The target is ribosomal RNA small subunit methyltransferase G from Actinomycetes, shown here in whole or in part: MFEDRLPVIRRYADLLAGPGTQRGLLGPREVERIWDRHLLNCGVLAPAIAARSTVCDVGSGAGLPGIVVAIARPDLRLTLLEPLLRRAEFLSEAVDVLELSNVEVVRSRAEDHSGAYDVVTARAVAPLSRLARVALGLCRPGGSVLAMKGERAAAELDEARPELAKLGVVESAIERLGEGLVPIPTTVVRLVAGEPKRRRPPGQGRNRRGGSGSARGV

The starting design is a 67-residue minibinder: MSEKEILEAIKKLAEKVKKKKKENGNDYPISVFLFFAQIFIAMLKDKKPNFPEDLEDFYEFLKKLFS

Folding the sequences together gives this model.
Amino acid sequence: MFEDRLPVIRRYADLLAGPGTQRGLLGPREVERIWDRHLLNCGVLAPAIAARSTVCDVGSGAGLPGIVVAIARPDLRLTLLEPLLRRAEFLSEAVDVLELSNVEVVRSRAEDHSGAYDVVTARAVAPLSRLARVALGLCRPGGSVLAMKGERAAAELDEARPELAKLGVVESAIERLGEGLVPIPTTVVRLVAGEPKRRRPPGQGRNRRGGSGSARGV
Amino acid sequence: MSEKEILEAIKKLAEKVKKKKKENGNDYPISVFLFFAQIFIAMLKDKKPNFPEDLEDFYEFLKKLFS
Repeated sequence: MFEDRLPVIRRYADLLAGPGTQRGLLGPREVERIWDRHLLNCGVLAPAIAARSTVCDVGSGAGLPGIVVAIARPDLRLTLLEPLLRRAEFLSEAVDVLELSNVEVVRSRAEDHSGAYDVVTARAVAPLSRLARVALGLCRPGGSVLAMKGERAAAELDEARPELAKLGVVESAIERLGEGLVPIPTTVVRLVAGEPKRRRPPGQGRNRRGGSGSARGV
Repeated sequence: MSEKEILEAIKKLAEKVKKKKKENGNDYPISVFLFFAQIFIAMLKDKKPNFPEDLEDFYEFLKKLFS
């Protein structure tokens, strides 16, 4: 299985360089940087994810980081979330060509998707506070968001702190992933979703609200 | 990355694998080192088309080294 990753990795690189570029998912200048800027940069997330985790890649686009993580970690269950038809079609084609049985593609906006994933990944162009709002809603309690960021990571984290507090983030950190694996580690903002402050006791709180209704204003 | 940088990265990964097998302790599973070695080999093949005439042999060597 892992001995065969080189053909899979190379085939994905070809999909990015050809159809991915032709369909505008990568700019023409990015073709020269598929390996060191896209594949290495995304691959360092794989070791940071616990065994057999469920992972949602928000705004997956050309499949970065999601497909790279899926290739590296066949034990993970990946959902690639992408609202745009052309991008979702590329993702579905890539998953099929690469024979990635651990990946599903969901064409949806993150706001419209339901899930409780162990990890939510993103290589987002959106500001951190905006990304956090949708990504934390997809995390299980205690789950993590791994947001790939550039040199503005610290500034973005500081700017987002009031919103992160409202969203119930219990830990936030800037991490350099890939130390000892690649020459240039990837900067990632890690957010940990809070545990539920109140768990409904068996047979008590549910009876008050029942399955029949909830009070307005709750 | 230059060819020299890629070769150095592969060498560093191989050295870490050798230490892991000898000391039986490392920050990463061997499968992680193998994954990144495969990426660097692909990058090297891209820069030196003639190099990969023995790529399967080199790849098998690295699998043995990392196993």

The site on the target combines a largely nonpolar helical surface, including Ile9, Leu40, Gly43, Val44 and Ala72, with loops carrying Phe2, Trp35, Asp36 and the stretch from Glu179 to Pro183. The binder lays its second helix across this surface. Nothing here is measured: the structures are computed, and each effect on binding reflects a model's assessment of the interface.

Each variant is compared with the parent sequence, meaning the best design so far. From here on, residues belong to the binder unless labelled as the target's.

The first variant swaps Lys21 to Tyr, Gln38 to Asp and Lys45 to Glu, and predicted affinity rises. In helix 2, Glu45 forms a salt bridge with target Arg10, which the like-charged lysine only brushed. Asp38 gives up a hydrogen bond to the backbone of target Leu6 and rests against target Pro7, while Tyr21, in helix 1, grazes target Pro74. The charge reversal is a plausible contributor, but the binder also shifts position, so credit is uncertain. All three swaps carry forward.

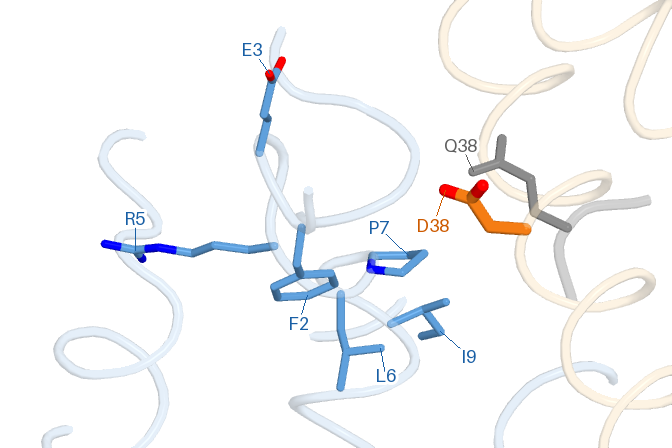
Gln38 to Asp near target Leu6 and Pro7, with the old side chain gray, the new one orange and target residues blue. Only one of the repeated predictions is pictured each time, with dashes for its possible hydrogen bonds; the text goes by what most predictions agree on, which may be fewer bonds.

Swapping Lys22 to Arg leaves predicted affinity essentially unchanged. This loop position had no persistent contact, and arginine only skims target Phe2, apparently too lightly to matter. The parent sequence stays.

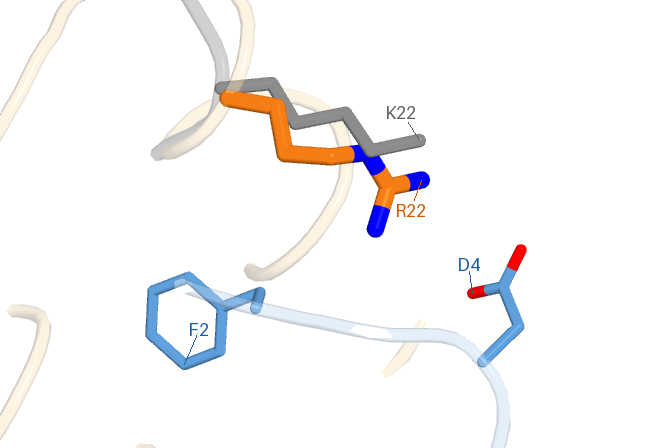
Lys22 to Arg near target Phe2 and Asp4.

With Phe35 to Trp, Phe36 to Leu and Ile39 to Tyr, predicted affinity falls sharply. The model cannot place this binder reliably. In the parent sequence, these helix 2 residues cover the nonpolar center of the site, including target Ile9, Leu40 and Val44. Reshaping all three may spoil a close fit.

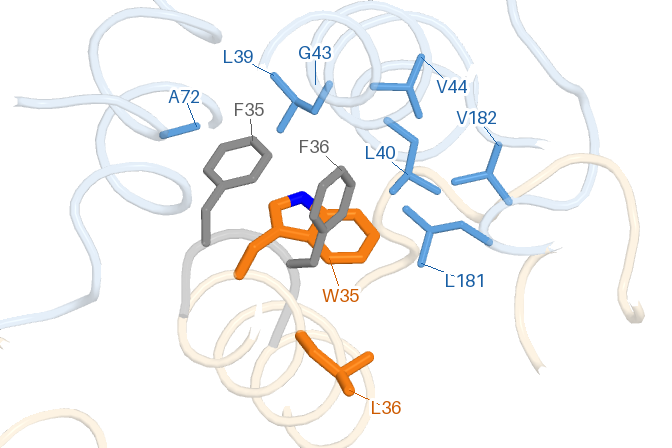
Phe35 to Trp and Phe36 to Leu, overlaid on the parent pose near target Leu40, Gly43 and Ala72.

Combining Tyr28 to Phe, Asp38 to Gln and Lys48 to Ile gives a poorer predicted binder. The original residues lay against target Ala51 and Arg73, target Pro7 and target Trp35, respectively. The variant's placement is too uncertain to show which change matters.

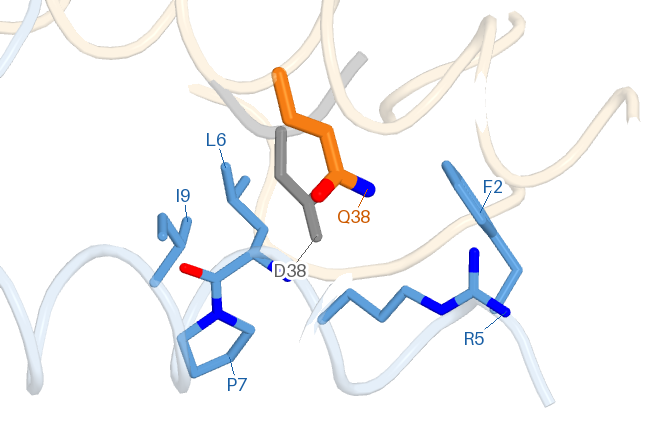
Asp38 to Gln near target Arg5, Leu6 and Pro7.

Tyr28 to Phe on its own underperforms in silico. Tyrosine, early in helix 2, lies against target Ala51 and Arg73, whereas phenylalanine keeps no lasting contact. Only a hydroxyl is removed, which suggests that the polar tip helps seat the ring, although it makes no evident hydrogen bond in the parent sequence.

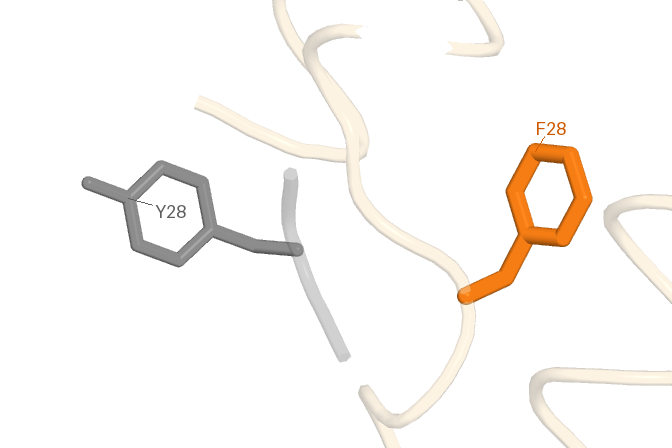
Tyr28 to Phe, with the parent binder overlaid on the variant's pose.

For Phe35 to Tyr, predicted affinity is much lower. Phenylalanine sits among target Ile9, Gly43, Val68, Ile71 and Ala72, and with tyrosine no dependable pose emerges. This greasy pocket probably has neither room nor a partner for a hydroxyl, and limited room would also fit the earlier result with tryptophan.

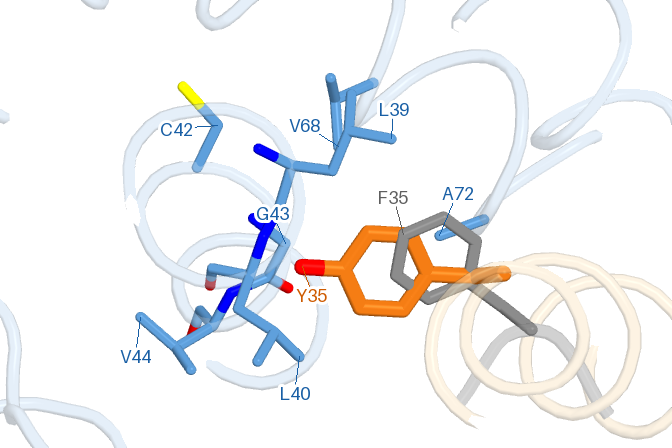
Phe35 to Tyr, overlaid on the parent pose near target Gly43, Val68 and Ala72.

The variant with Val32 to Ser, Phe36 to Met and Phe58 to Tyr is a far poorer predicted binder. Its position on the target is unresolved. Val32 had met target Pro47 and Arg73, Phe36 had covered target Leu40, Gly43, Val44 and Leu181, and Phe58 had reached target Leu181 from helix 3. Each swap adds polarity or flexibility at a largely nonpolar contact, so any could contribute.

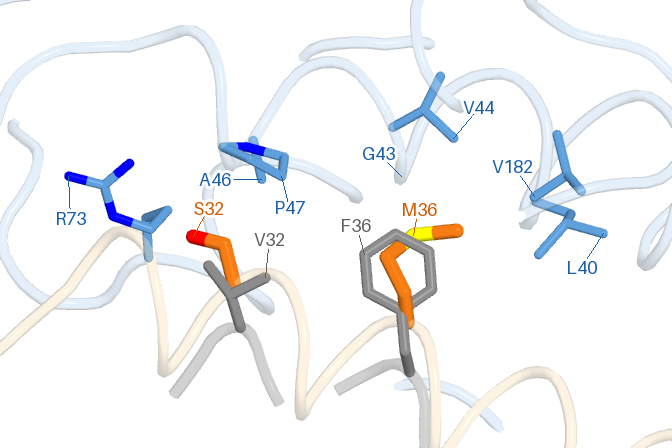
Phe36 to Met and Val32 to Ser near target Leu40, Val44, Pro47 and Arg73.

Lys22 to Arg, Asn26 to Tyr and Ile39 to Val together outperform the parent sequence in silico. Tyr26 gives a previously unengaged loop position both packing and a hydrogen bond with target Asp75. Arg22 now leans on target Phe2, and the smaller Val39 retains isoleucine's contacts with target Ile9, Trp35 and Leu40. Ser31 also gains hydrogen bonds to target Arg5. Arg22 alone made little difference, which points toward the other swaps or the combination. All three are kept.

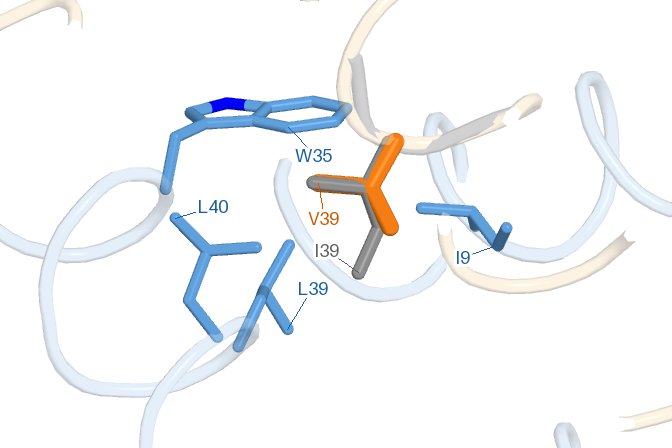
Ile39 to Val near target Ile9, Trp35 and Leu40.

Predicted affinity falls with Tyr28 to Trp, Met43 to Leu and Asn50 to Arg. Trp28 extends to target Pro47 and Asp75, but neighboring Ser31 loses its hydrogen bonds to target Arg5 and Ala72. Leu43 keeps target Trp35 and loses target Asp36. In the loop, Arg50 trades a hydrogen bond to the backbone of target Glu32 for a salt bridge with target Asp36, while approaching the like charge of target Arg33. The losses seem to outweigh the additions.

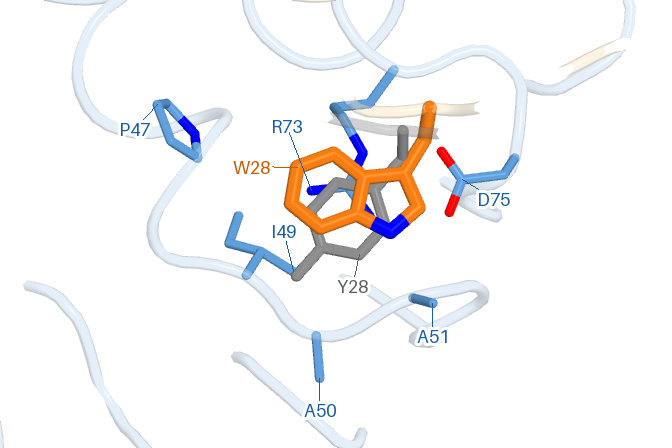
Tyr28 to Trp near target Pro47, Ala51, Arg73 and Asp75.

Next come Lys18 to Phe, Tyr26 to Lys and Val39 to Leu, and predicted affinity drops steeply. No trustworthy pose results. Lys18 had only grazed target Phe2, so likelier causes are removing the ring beside target Asp75 or placing a differently branched side chain against target Ile9, Trp35 and Leu40.

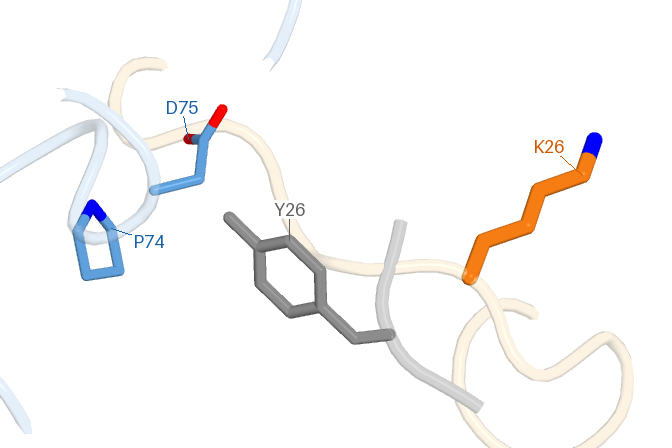
Tyr26 to Lys, overlaid on the parent pose near target Pro74 and Asp75.

Pairing Tyr21 to Trp with Val39 to Thr underperforms by a wide margin in silico. Trp21 loses the tyrosine's contact with target Phe2, Thr39 loses target Ile9, and the binder moves. Threonine resembles valine in shape but replaces a methyl with a hydroxyl, which may be costly in these nonpolar surroundings.

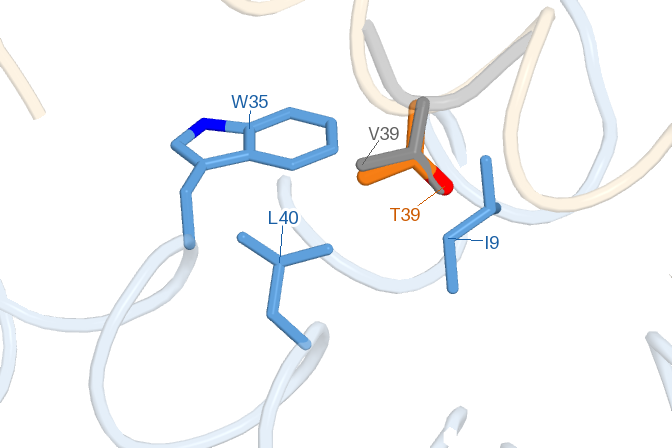
Val39 to Thr near target Ile9, Trp35 and Leu40.

With Met43 to Trp and Pro52 to Ile, predicted affinity is far lower. Trp43 adds target Leu40 and Pro183 to methionine's contacts, but Ile52, in helix 3, loses the proline's contact with target Pro183. The pose changes and Ser31 parts from target Arg5. The bulky ring may displace the binder, or losing proline may alter the start of helix 3.

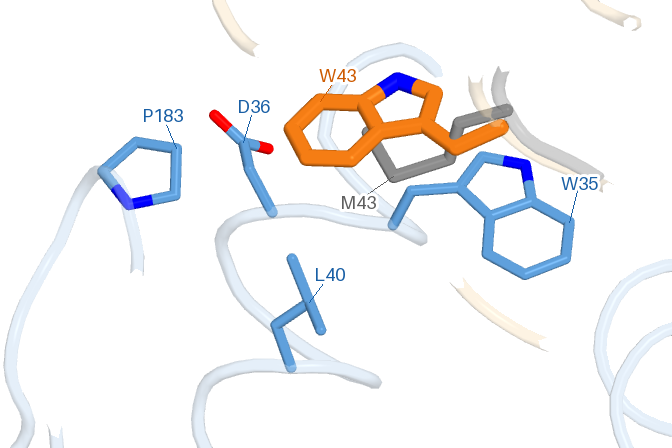
Met43 to Trp near target Trp35, Asp36, Leu40 and Pro183.

Swapping Lys18 to Ala and Tyr28 to Pro yields a much poorer predicted binder. Ala18 loses a faint contact with target Phe2, and Pro28 meets target Pro47 in place of Ala51 and Arg73. The binder shifts, and Tyr26 leaves target Asp75. Losing Tyr28 is a likely factor, since even phenylalanine was a costly substitute.

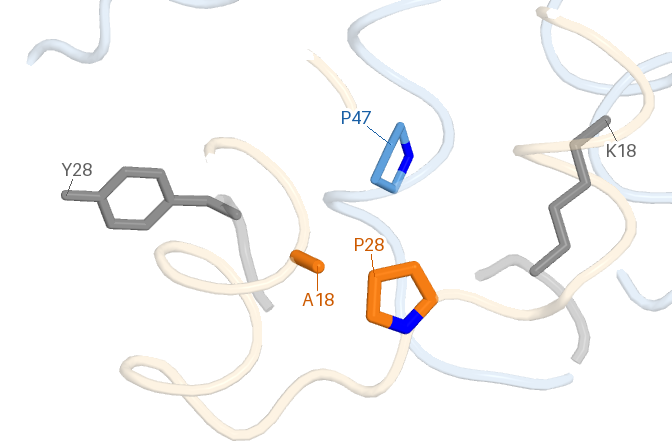
Tyr28 to Pro and Lys18 to Ala near target Pro47, with the parent binder overlaid on the variant's pose.

Asp54 to Phe raises predicted affinity. The aspartate in helix 3 had no stable contact, whereas phenylalanine lies along target Gly180, Leu181, Val182 and Pro183. That loop offers nonpolar surface, and covering it with a ring probably explains the gain. This variant becomes the parent sequence.

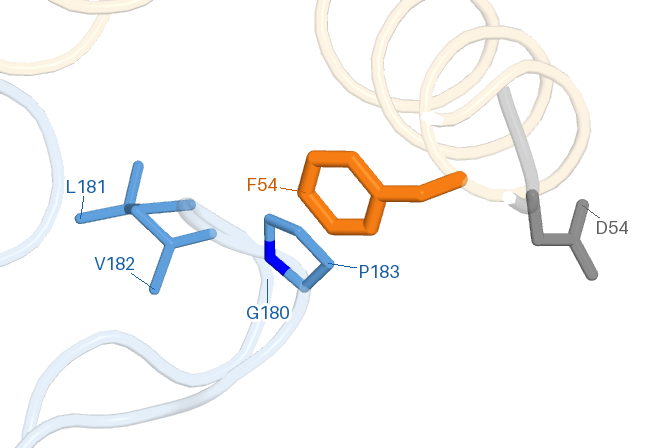
Asp54 to Phe beside target Gly180 through Pro183.

Phe40 to Tyr is a better predicted binder. The helix 2 ring stays against target Leu40 and gains a hydrogen bond to the backbone of target Leu181. Unlike at position 35, the added hydroxyl appears to have a partner within reach. Tyr40 carries forward.

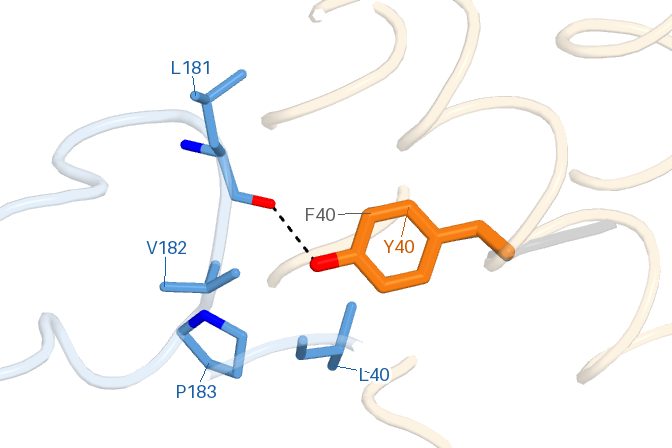
Phe40 to Tyr near target Leu40 and Leu181.

For Phe61 to Lys with Leu62 to Tyr, predicted affinity is higher. Lys61 settles against target Gly180, which phenylalanine hardly reached, and Tyr62 meets target Leu181, where leucine had no regular contact. Although Phe33 loses target Leu181, helix 3 seems to cover this loop more fully. Both swaps are retained, with their separate effects unknown.

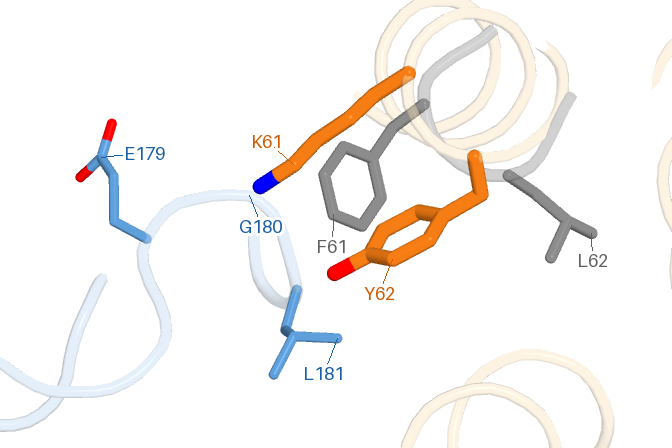
Phe61 to Lys and Leu62 to Tyr near target Glu179, Gly180 and Leu181.

The loop swaps Lys48 to Asn and Phe51 to Tyr lower predicted affinity. Tyr51 keeps its contacts with target Asp36 and Pro183 and adds a hydrogen bond to that aspartate. The shorter Asn48, however, scarcely reaches target Trp35, against which lysine had rested. That loss, or the cost of displacing water from the aspartate, may outweigh the new bond.

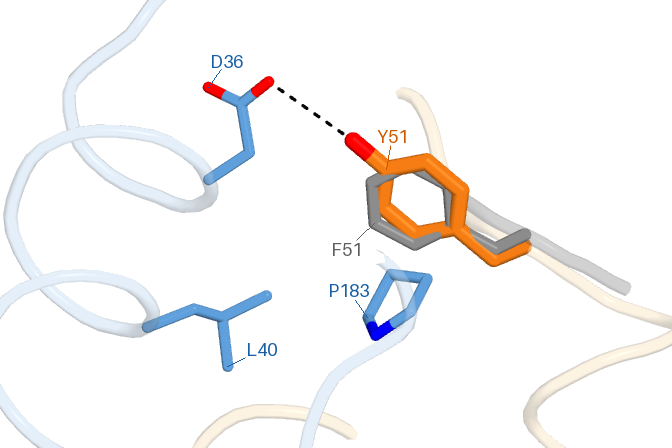
Phe51 to Tyr near target Asp36, Leu40 and Pro183.

Val39 to Tyr with Asp46 to Trp strongly underperforms in silico. Tyr39 adds hydrogen bonds to the target backbone at Trp35 and Leu40, while Trp46 spreads over target Arg10, Asp14 and Trp35. Yet the salt bridge from Asp46 to target Arg10 disappears, as do the bonds from Ser31 to target Arg5. The extra bulk may disturb how helix 2 sits.

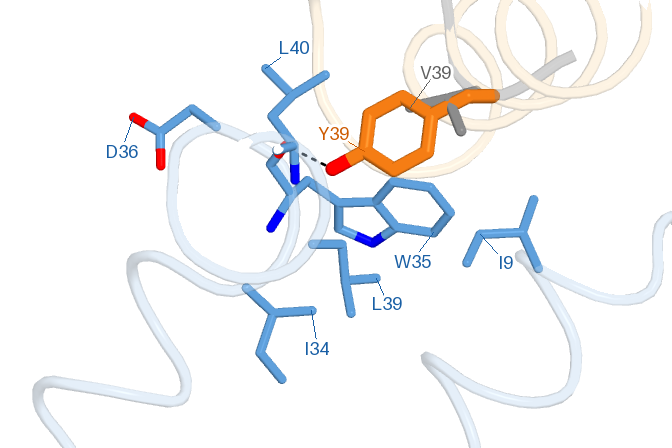
Val39 to Tyr near target Ile9, Trp35 and Leu40.

The best design overall carries Tyr21, Arg22, Tyr26, Asp38, Val39, Tyr40, Glu45, Phe54, Lys61 and Tyr62. Its predicted affinity is far higher than the starting design's, and its interface is modelled with confidence: MSEKEILEAIKKLAEKVKKKYRENGYDYPISVFLFFADVYIAMLEDKKPNFPEFLEDFYEKYKKLFS

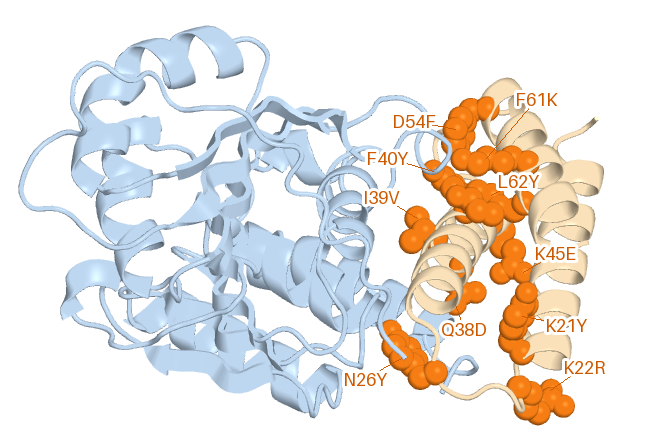
The final complex, with the target pale blue, the binder pale orange and side chains that differ from the start as orange spheres.

For this target, the predictions favor a close nonpolar fit along helix 2: Phe35 in the pocket by target Ile9 and Ala72, Phe36 over target Gly43 and Val44, and compact Val32 and Val39 alongside. The evidence is most direct for Phe35, since the others changed only in combination.

Around that center, they favor Tyr28 against target Arg73, Tyr26 bonded to target Asp75, Ser31 bonded to target Arg5, acidic residues at 45 and 46 facing target Arg10, and Met43 and Lys48 against target Trp35. The target loop from Gly180 to Pro183 suits aromatic cover, most clearly from Phe54, joined by Phe58, Tyr62 and a hydrogen bond from Tyr40.

The predictions argue against adding a hydroxyl at 35 or removing the one at 28 and, less directly, against large rings or polar side chains at 39. They also disfavor extra bulk that gains contacts at the expense of existing hydrogen bonds and salt bridges.